Editing an antibody Fv against a Rhizobium/Agrobacterium aldolase

The target is an aldolase from the Rhizobium/Agrobacterium group, or possibly one domain of it: MYALRERGRALEDKFAYDQSFQFRAEARRNKLMGLWAASLLGVADADGYVQDLVSFTLDDKTLHDIATKLRHDFDAAGIAVTDEQLQAKMHDLLIEVVKEMQTA

The starting binder is an antibody Fv: VH: QVQLVQSGAEVKKPGASVKVSCKASGYLSPNDFINWMRQAPGQGLEWMGWIDPSIGLTTYADKFQGRVTFTLDTSISTAYMELSRLRSDDTAVYYCARAHISEKNPGSLIKIWGQGTLVTVSS VL: DVVMTQSPLSLPVTLGQPASISCRSSQSLVGRYGKNNLHWYLQKPGQSPQLLIYLVSNRASGVPDRFSGSGSGTDFTLKISRVEAEDVGVYYCMQLSYSPYTFGQGTKLEIK

Computed backbone of the complex, before any changes:
Amino acid sequence: MYALRERGRALEDKFAYDQSFQFRAEARRNKLMGLWAASLLGVADADGYVQDLVSFTLDDKTLHDIATKLRHDFDAAGIAVTDEQLQAKMHDLLIEVVKEMQTA
Amino acid sequence: QVQLVQSGAEVKKPGASVKVSCKASGYLSPNDFINWMRQAPGQGLEWMGWIDPSIGLTTYADKFQGRVTFTLDTSISTAYMELSRLRSDDTAVYYCARAHISEKNPGSLIKIWGQGTLVTVSS
Amino acid sequence: DVVMTQSPLSLPVTLGQPASISCRSSQSLVGRYGKNNLHWYLQKPGQSPQLLIYLVSNRASGVPDRFSGSGSGTDFTLKISRVEAEDVGVYYCMQLSYSPYTFGQGTKLEIK
């Protein structure tokens, strides 16, 4: 869940651009989270796992948090990843994606 | 452009432990894993596991579970592999290698290798 | 564990002639919509392994076009169209589809 900035006309234009950038950054971060998780889970079809994960998080009728899906999959597989580690990974990957997008 | 430089050769007695270092010449990104492999003299390569540098999460191959520990010192971009209760059949060259995850490459492609560290275990 | 089996284990080749190395996995490496997570490494004498081919058929940067890879599922092949003296070393296939990651036994290529 990402907090939106609200306020006046000029700020709305900036936040609309910022919101589009943030959305694209989070989408890329989620794809990388999927590749990371597939490595931990030992999934034979990493691309398929990522596609399923991305589709799960983009269902606009029921907004789904990627961390919830990953927590479920890790618990089912007996992979010891704490909630703190998940949030730290999501944060670190988002920062890296943002850096890449700003220099591209 | 990231290079991995490993610590020097070690000679150990059975029952001892060894700690091999692997220093990255640049920033290790959250997209990276550091893998550890070994190669006994005249033998093939064997994967031992990996560490996620950004959060310190580790995976060990079952064969080494309980004897191997991967650690990280992020302040100097250095990963460590410690193998305990050494036996003569642990004599090998130990390699660290960087895998990088990207949207354009599937999985954890292992591309950049350290130069290797010979660990000799003998009485 | 996925067992990777290379053939032959020793490959003496006359300079300038073609060479072929086989790698077979105990399980299919085919992904749903992606390429097989199968890679080839060359370890030259006294050196660390170097990536040669990734995802079955893609040459790593700086690898000559006389090297090619092919295959799918359980059967993979590395080919060298004309062997050069600099190609001497041990070739390994490696799979990253299943944990633990596993290597083939290696194929030692020598000039006879």

The site spans several target helices and a loop running from G42 to D45. The heavy chain covers the helices, where hydrophobic L32, L35, W36 and L40 lie alongside charged R28, K89, D92 and E96. The light chain meets the loop and the helix just after it. Residues are numbered sequentially along each chain, not by an antibody scheme.

All structures and outcomes here come from a prediction model, not from measurement, and real binding may differ. Each step makes one edit to the reference, meaning the best design so far.

Step 1, light-chain S97V in CDR-L3, ranks about level with the reference. The serine only grazes target G42, V43 and A44, and the valine grazes G42 alone. With so little contact either way, there seems to be little at stake, and serine stays.

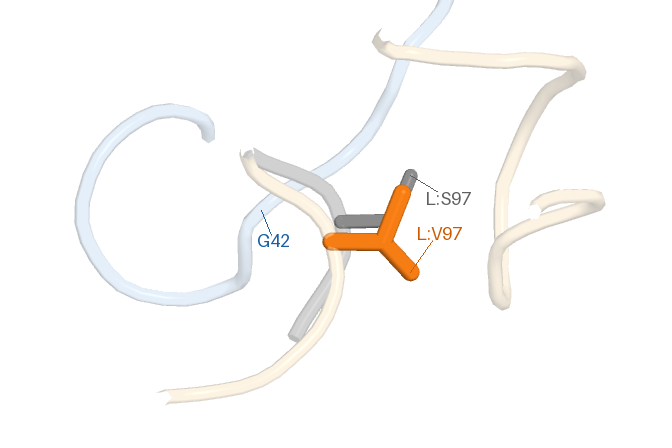
Light-chain S97V beside target G42, with the old side chain in gray, the new one in orange and target residues in blue. Only one of the repeated predictions is pictured each time, with dashes for its possible hydrogen bonds; the discussion ignores those that don't recur across predictions.

Step 2, light-chain S97Y, also scores about the same. Tyrosine is long enough to rest against target A44, while heavy-chain I55 and I101 pick up target Q85 and W36, respectively. The added contact brings no clear advantage, so the edit is not kept.

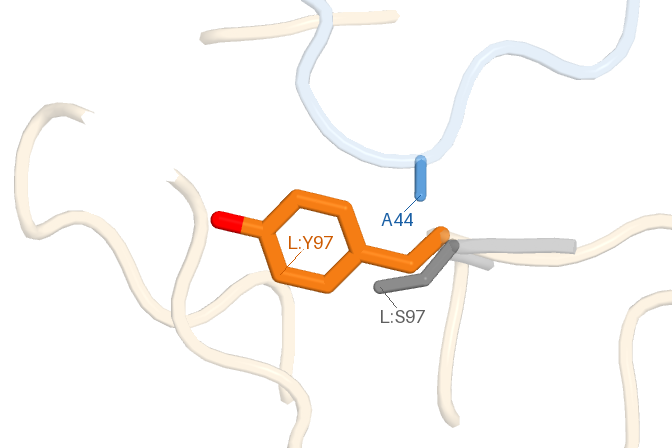
Light-chain S97Y with target A44.

Step 3, light-chain S97W, is computed to be neutral. The large indole lies against target V43 and A44, which serine only skims. Small, branched and aromatic residues all perform alike here, suggesting a tolerant position at the rim. The reference is unchanged.

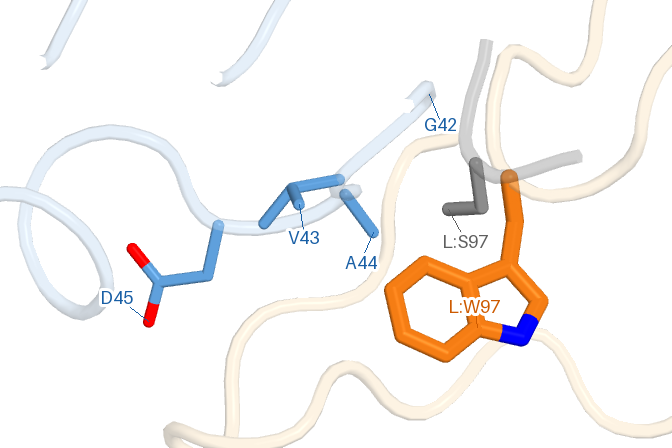
Light-chain S97W with target G42, V43, A44 and D45.

Step 4, heavy-chain S29L in CDR-H1, makes little difference in silico. Serine sits against target E96, whereas leucine only brushes it. Loosening this contact apparently costs little, and serine is retained.

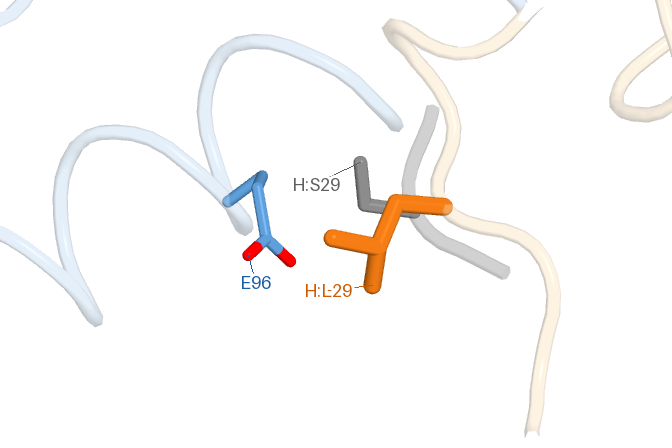
Heavy-chain S29L with target E96.

Step 5, heavy-chain I55E in CDR-H2, is predicted to bind worse. Isoleucine nestles against target W36, A88 and K89, a surface that offers a ring, a methyl group and the hydrocarbon stem of a lysine. The glutamate variant cannot be placed reliably, so its contacts are unknown. A charge probably suits this nonpolar patch poorly, even with a lysine nearby, and the edit is dropped.

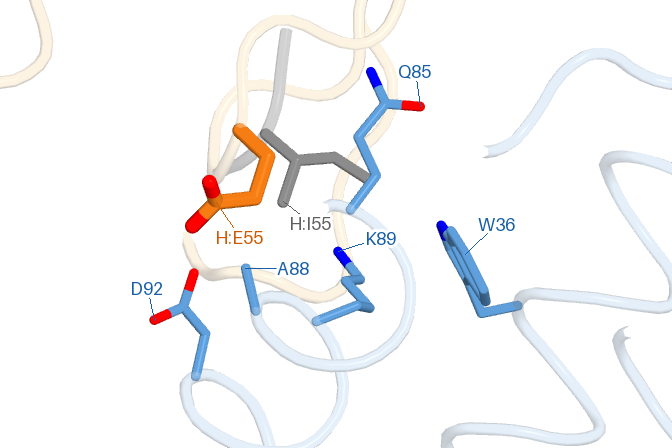
Heavy-chain I55E with target W36, Q85, A88, K89 and D92.

Step 6, heavy-chain I55D, scores far below the reference. Again the model finds no dependable arrangement for the complex. Aspartate brings the same charge as glutamate on a shorter stem, so it may replace even less of the nonpolar contact. Isoleucine stays.

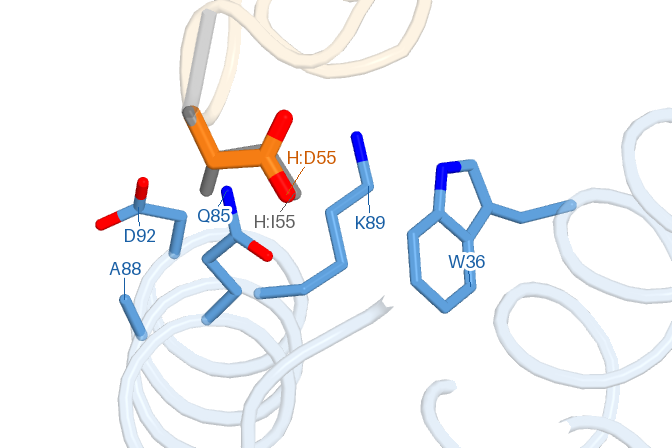
Heavy-chain I55D overlaid on the reference pose, with target W36, Q85, A88, K89 and D92.

Step 7, light-chain G31D in CDR-L1, ranks far higher. Glycine makes only faint contact with target A44 and D45. Aspartate settles against V43 and A44 and hydrogen-bonds to the backbone of A44 and D45. A short carboxylate is a natural partner for a loop's exposed backbone NH groups, which likely explains the gain.

Elsewhere, heavy-chain F33, I55 and I101 gain contact with target L40, Q85 and W36, respectively. Heavy-chain E103 no longer lies against target R28, and light-chain R32 loses its salt bridge to target D52. This design becomes the reference.

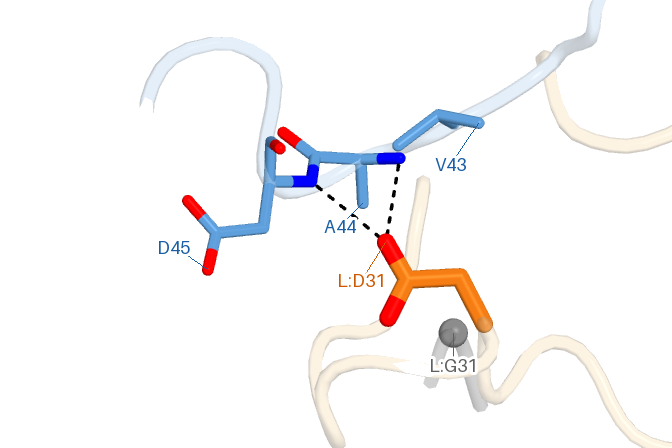
Light-chain G31D with target V43, A44 and D45.

Step 8, light-chain K35R in CDR-L1, underperforms by a wide margin in silico. Lysine lies along target A44 and D45, and arginine trades that for a salt bridge to target D47. Light-chain R32 also regains its bridge to target D52, and heavy-chain P30 reaches target L93. These additions do not explain the drop, though a close fit to the loop may matter more than extra charge pairs. Lysine is kept.

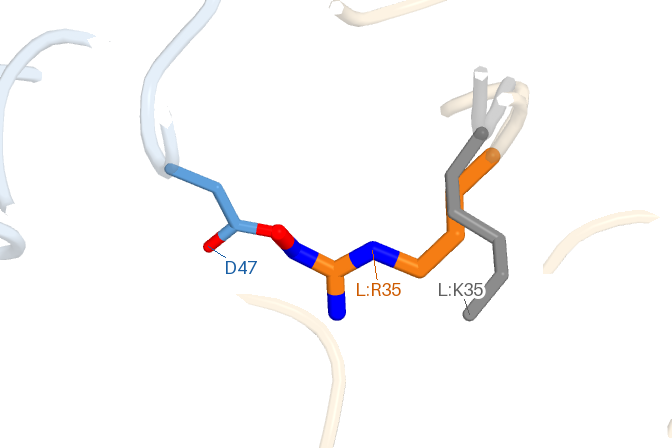
Light-chain K35R with target D47.

Step 9, heavy-chain Y27N in CDR-H1, scores on a par with the reference. Tyrosine hydrogen-bonds to target E96 and K99, while the shorter asparagine holds no lasting contact. Meanwhile, heavy-chain P30 gains target L93, and heavy-chain S54 moves its hydrogen bond from target D92 to K89. The tyrosine's bonds may be worth little, or these shifts may offset their loss. The edit is not carried forward.

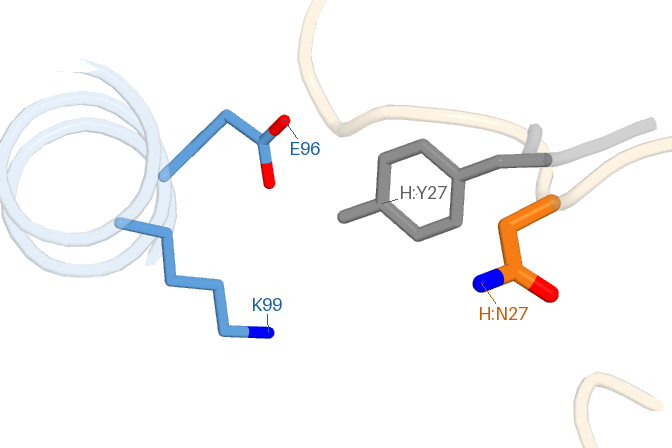
Heavy-chain Y27N with target E96 and K99.

Step 10, heavy-chain S54K in CDR-H2, is computed to be strongly unfavorable. Serine fits against target K89 and hydrogen-bonds to target D92. With lysine, the predicted placement is too uncertain to interpret. A long, positive side chain could both crowd and repel K89, so the loss plausibly reflects size as well as charge. Serine remains.

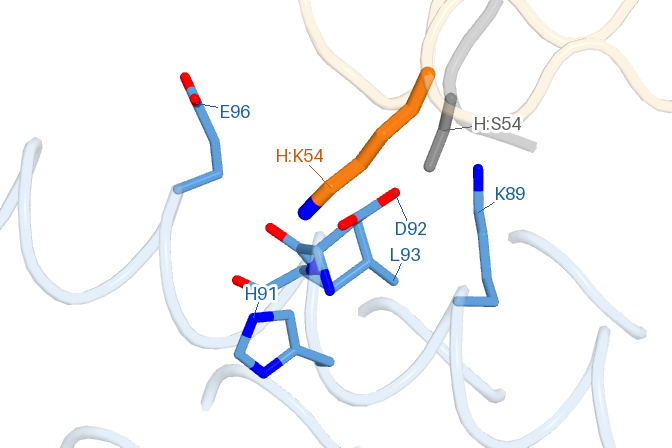
Heavy-chain S54K overlaid on the reference pose, with target K89, H91, D92, L93 and E96.

Step 11, heavy-chain I101Y in CDR-H3, is predicted to bind better. Isoleucine contacts target L35 and W36. Tyrosine keeps both, extends to L32 and hydrogen-bonds to K89. It seems well matched to this spot, with a ring for the hydrophobic face of one helix and a hydroxyl for the lysine on another.

Within the same CDR, heavy-chain P106 now meets target L35 and D47, and heavy-chain E103 shifts its close contact from target K31 to R28. The edit joins light-chain G31D in the new reference.

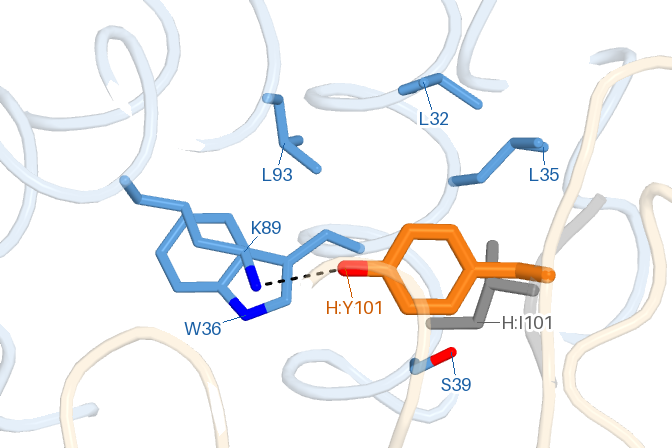
Heavy-chain I101Y with target L32, L35, W36, S39, K89 and L93.

Step 12, light-chain Y33W in CDR-L1, leaves the ranking essentially unchanged. Tyrosine lies across target V43, D45, G48, Y49 and D52, and hydrogen-bonds to that D52. Tryptophan loses D52 but covers the rest, suggesting that the aromatic surface counts for more than the hydroxyl. The reference keeps tyrosine.

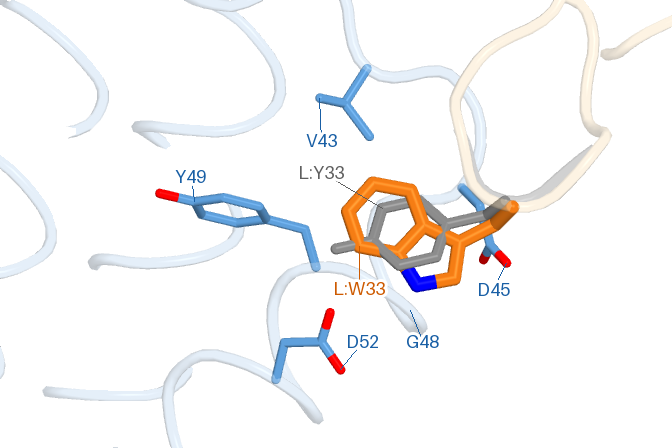
Light-chain Y33W with target V43, D45, G48, Y49 and D52.

Step 13, heavy-chain F33D in CDR-H1, ranks far lower. Phenylalanine covers target W36, S39 and L40, and the aspartate variant yields no trustworthy model of the complex. The likely cost is losing a ring from a largely hydrophobic patch and putting a charge in its place. The edit is discarded.

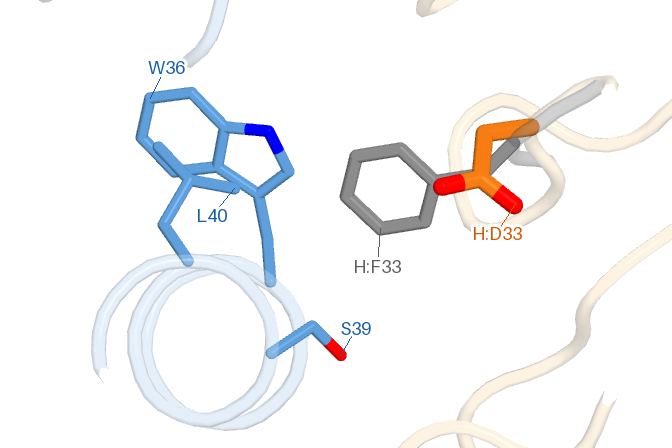
Heavy-chain F33D overlaid on the reference pose, with target W36, S39 and L40.

Step 14, light-chain R32K in CDR-L1, is predicted to bind about as well as the reference. Arginine just brushes target Y49, and lysine just brushes target D52. The charge is preserved and neither residue is closely engaged, which fits the neutral result. Arginine stays.

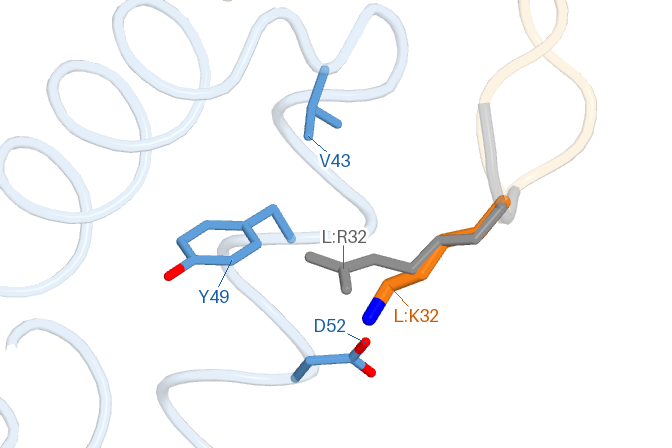
Light-chain R32K with target V43, Y49 and D52.

Step 15, heavy-chain N31G in CDR-H1, scores far below the reference. Asparagine has only glancing contact with target L32, L93, E96 and E100, and glycine has none that persists. Heavy-chain S54 also loses its snug fit against target K89 and its hydrogen bond to target D92, bonding to K89 instead. A similar bond switch is tolerated in step 9, so the contacts do not readily explain a loss this large. Glycine may make the CDR too flexible. Asparagine is kept.

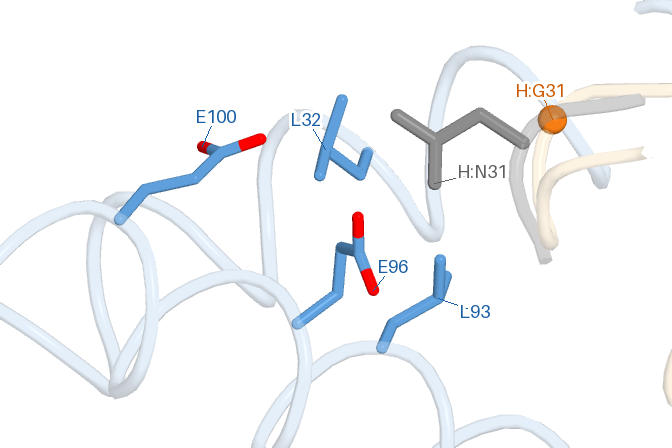
Heavy-chain N31G with target L32, L93, E96 and E100.

The best design of the series carries light-chain G31D and heavy-chain I101Y, ranks far higher than the start and has a confidently predicted interface: VH: QVQLVQSGAEVKKPGASVKVSCKASGYLSPNDFINWMRQAPGQGLEWMGWIDPSIGLTTYADKFQGRVTFTLDTSISTAYMELSRLRSDDTAVYYCARAHYSEKNPGSLIKIWGQGTLVTVSS VL: DVVMTQSPLSLPVTLGQPASISCRSSQSLVDRYGKNNLHWYLQKPGQSPQLLIYLVSNRASGVPDRFSGSGSGTDFTLKISRVEAEDVGVYYCMQLSYSPYTFGQGTKLEIK

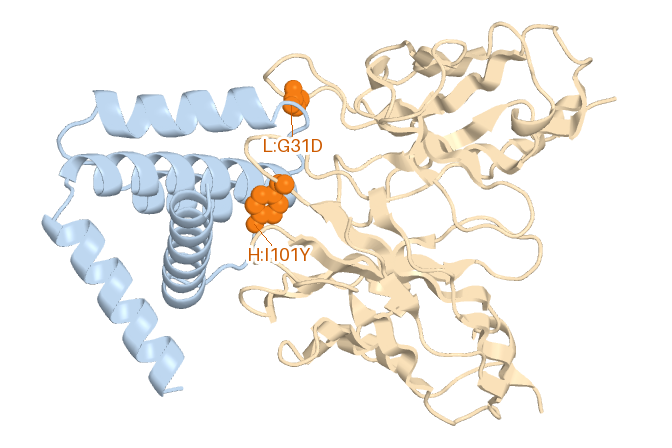
The whole final complex, with the target in pale blue, the binder in pale orange and the side chains that differ from the start as orange spheres.

Against this target, the predictions favor nonpolar cover for the helices, with well-placed polar groups around target K89. That means a ring at heavy-chain F33, a hydrophobic side chain at heavy-chain I55 and a tyrosine at heavy-chain 101, reaching from target L32, L35 and W36 to K89. Small, polar heavy-chain S54 fits beside target K89 and D92. Heavy-chain P30 and D52 also bond to that lysine, although no edit tests them.

At the target loop, the predictions favor an aspartate at light-chain 31 to hold the backbone, a lysine at light-chain 35 and an aromatic residue at light-chain 33, where tyrosine and tryptophan do about equally well. Light-chain 32 and 97 and heavy-chain 27 and 29 tolerate the substitutions tried.

The computed results argue against acidic residues at heavy-chain 33 or 55, lysine at heavy-chain 54, glycine at heavy-chain 31 and arginine at light-chain 35, even though that arginine looks conservative and forms a new salt bridge.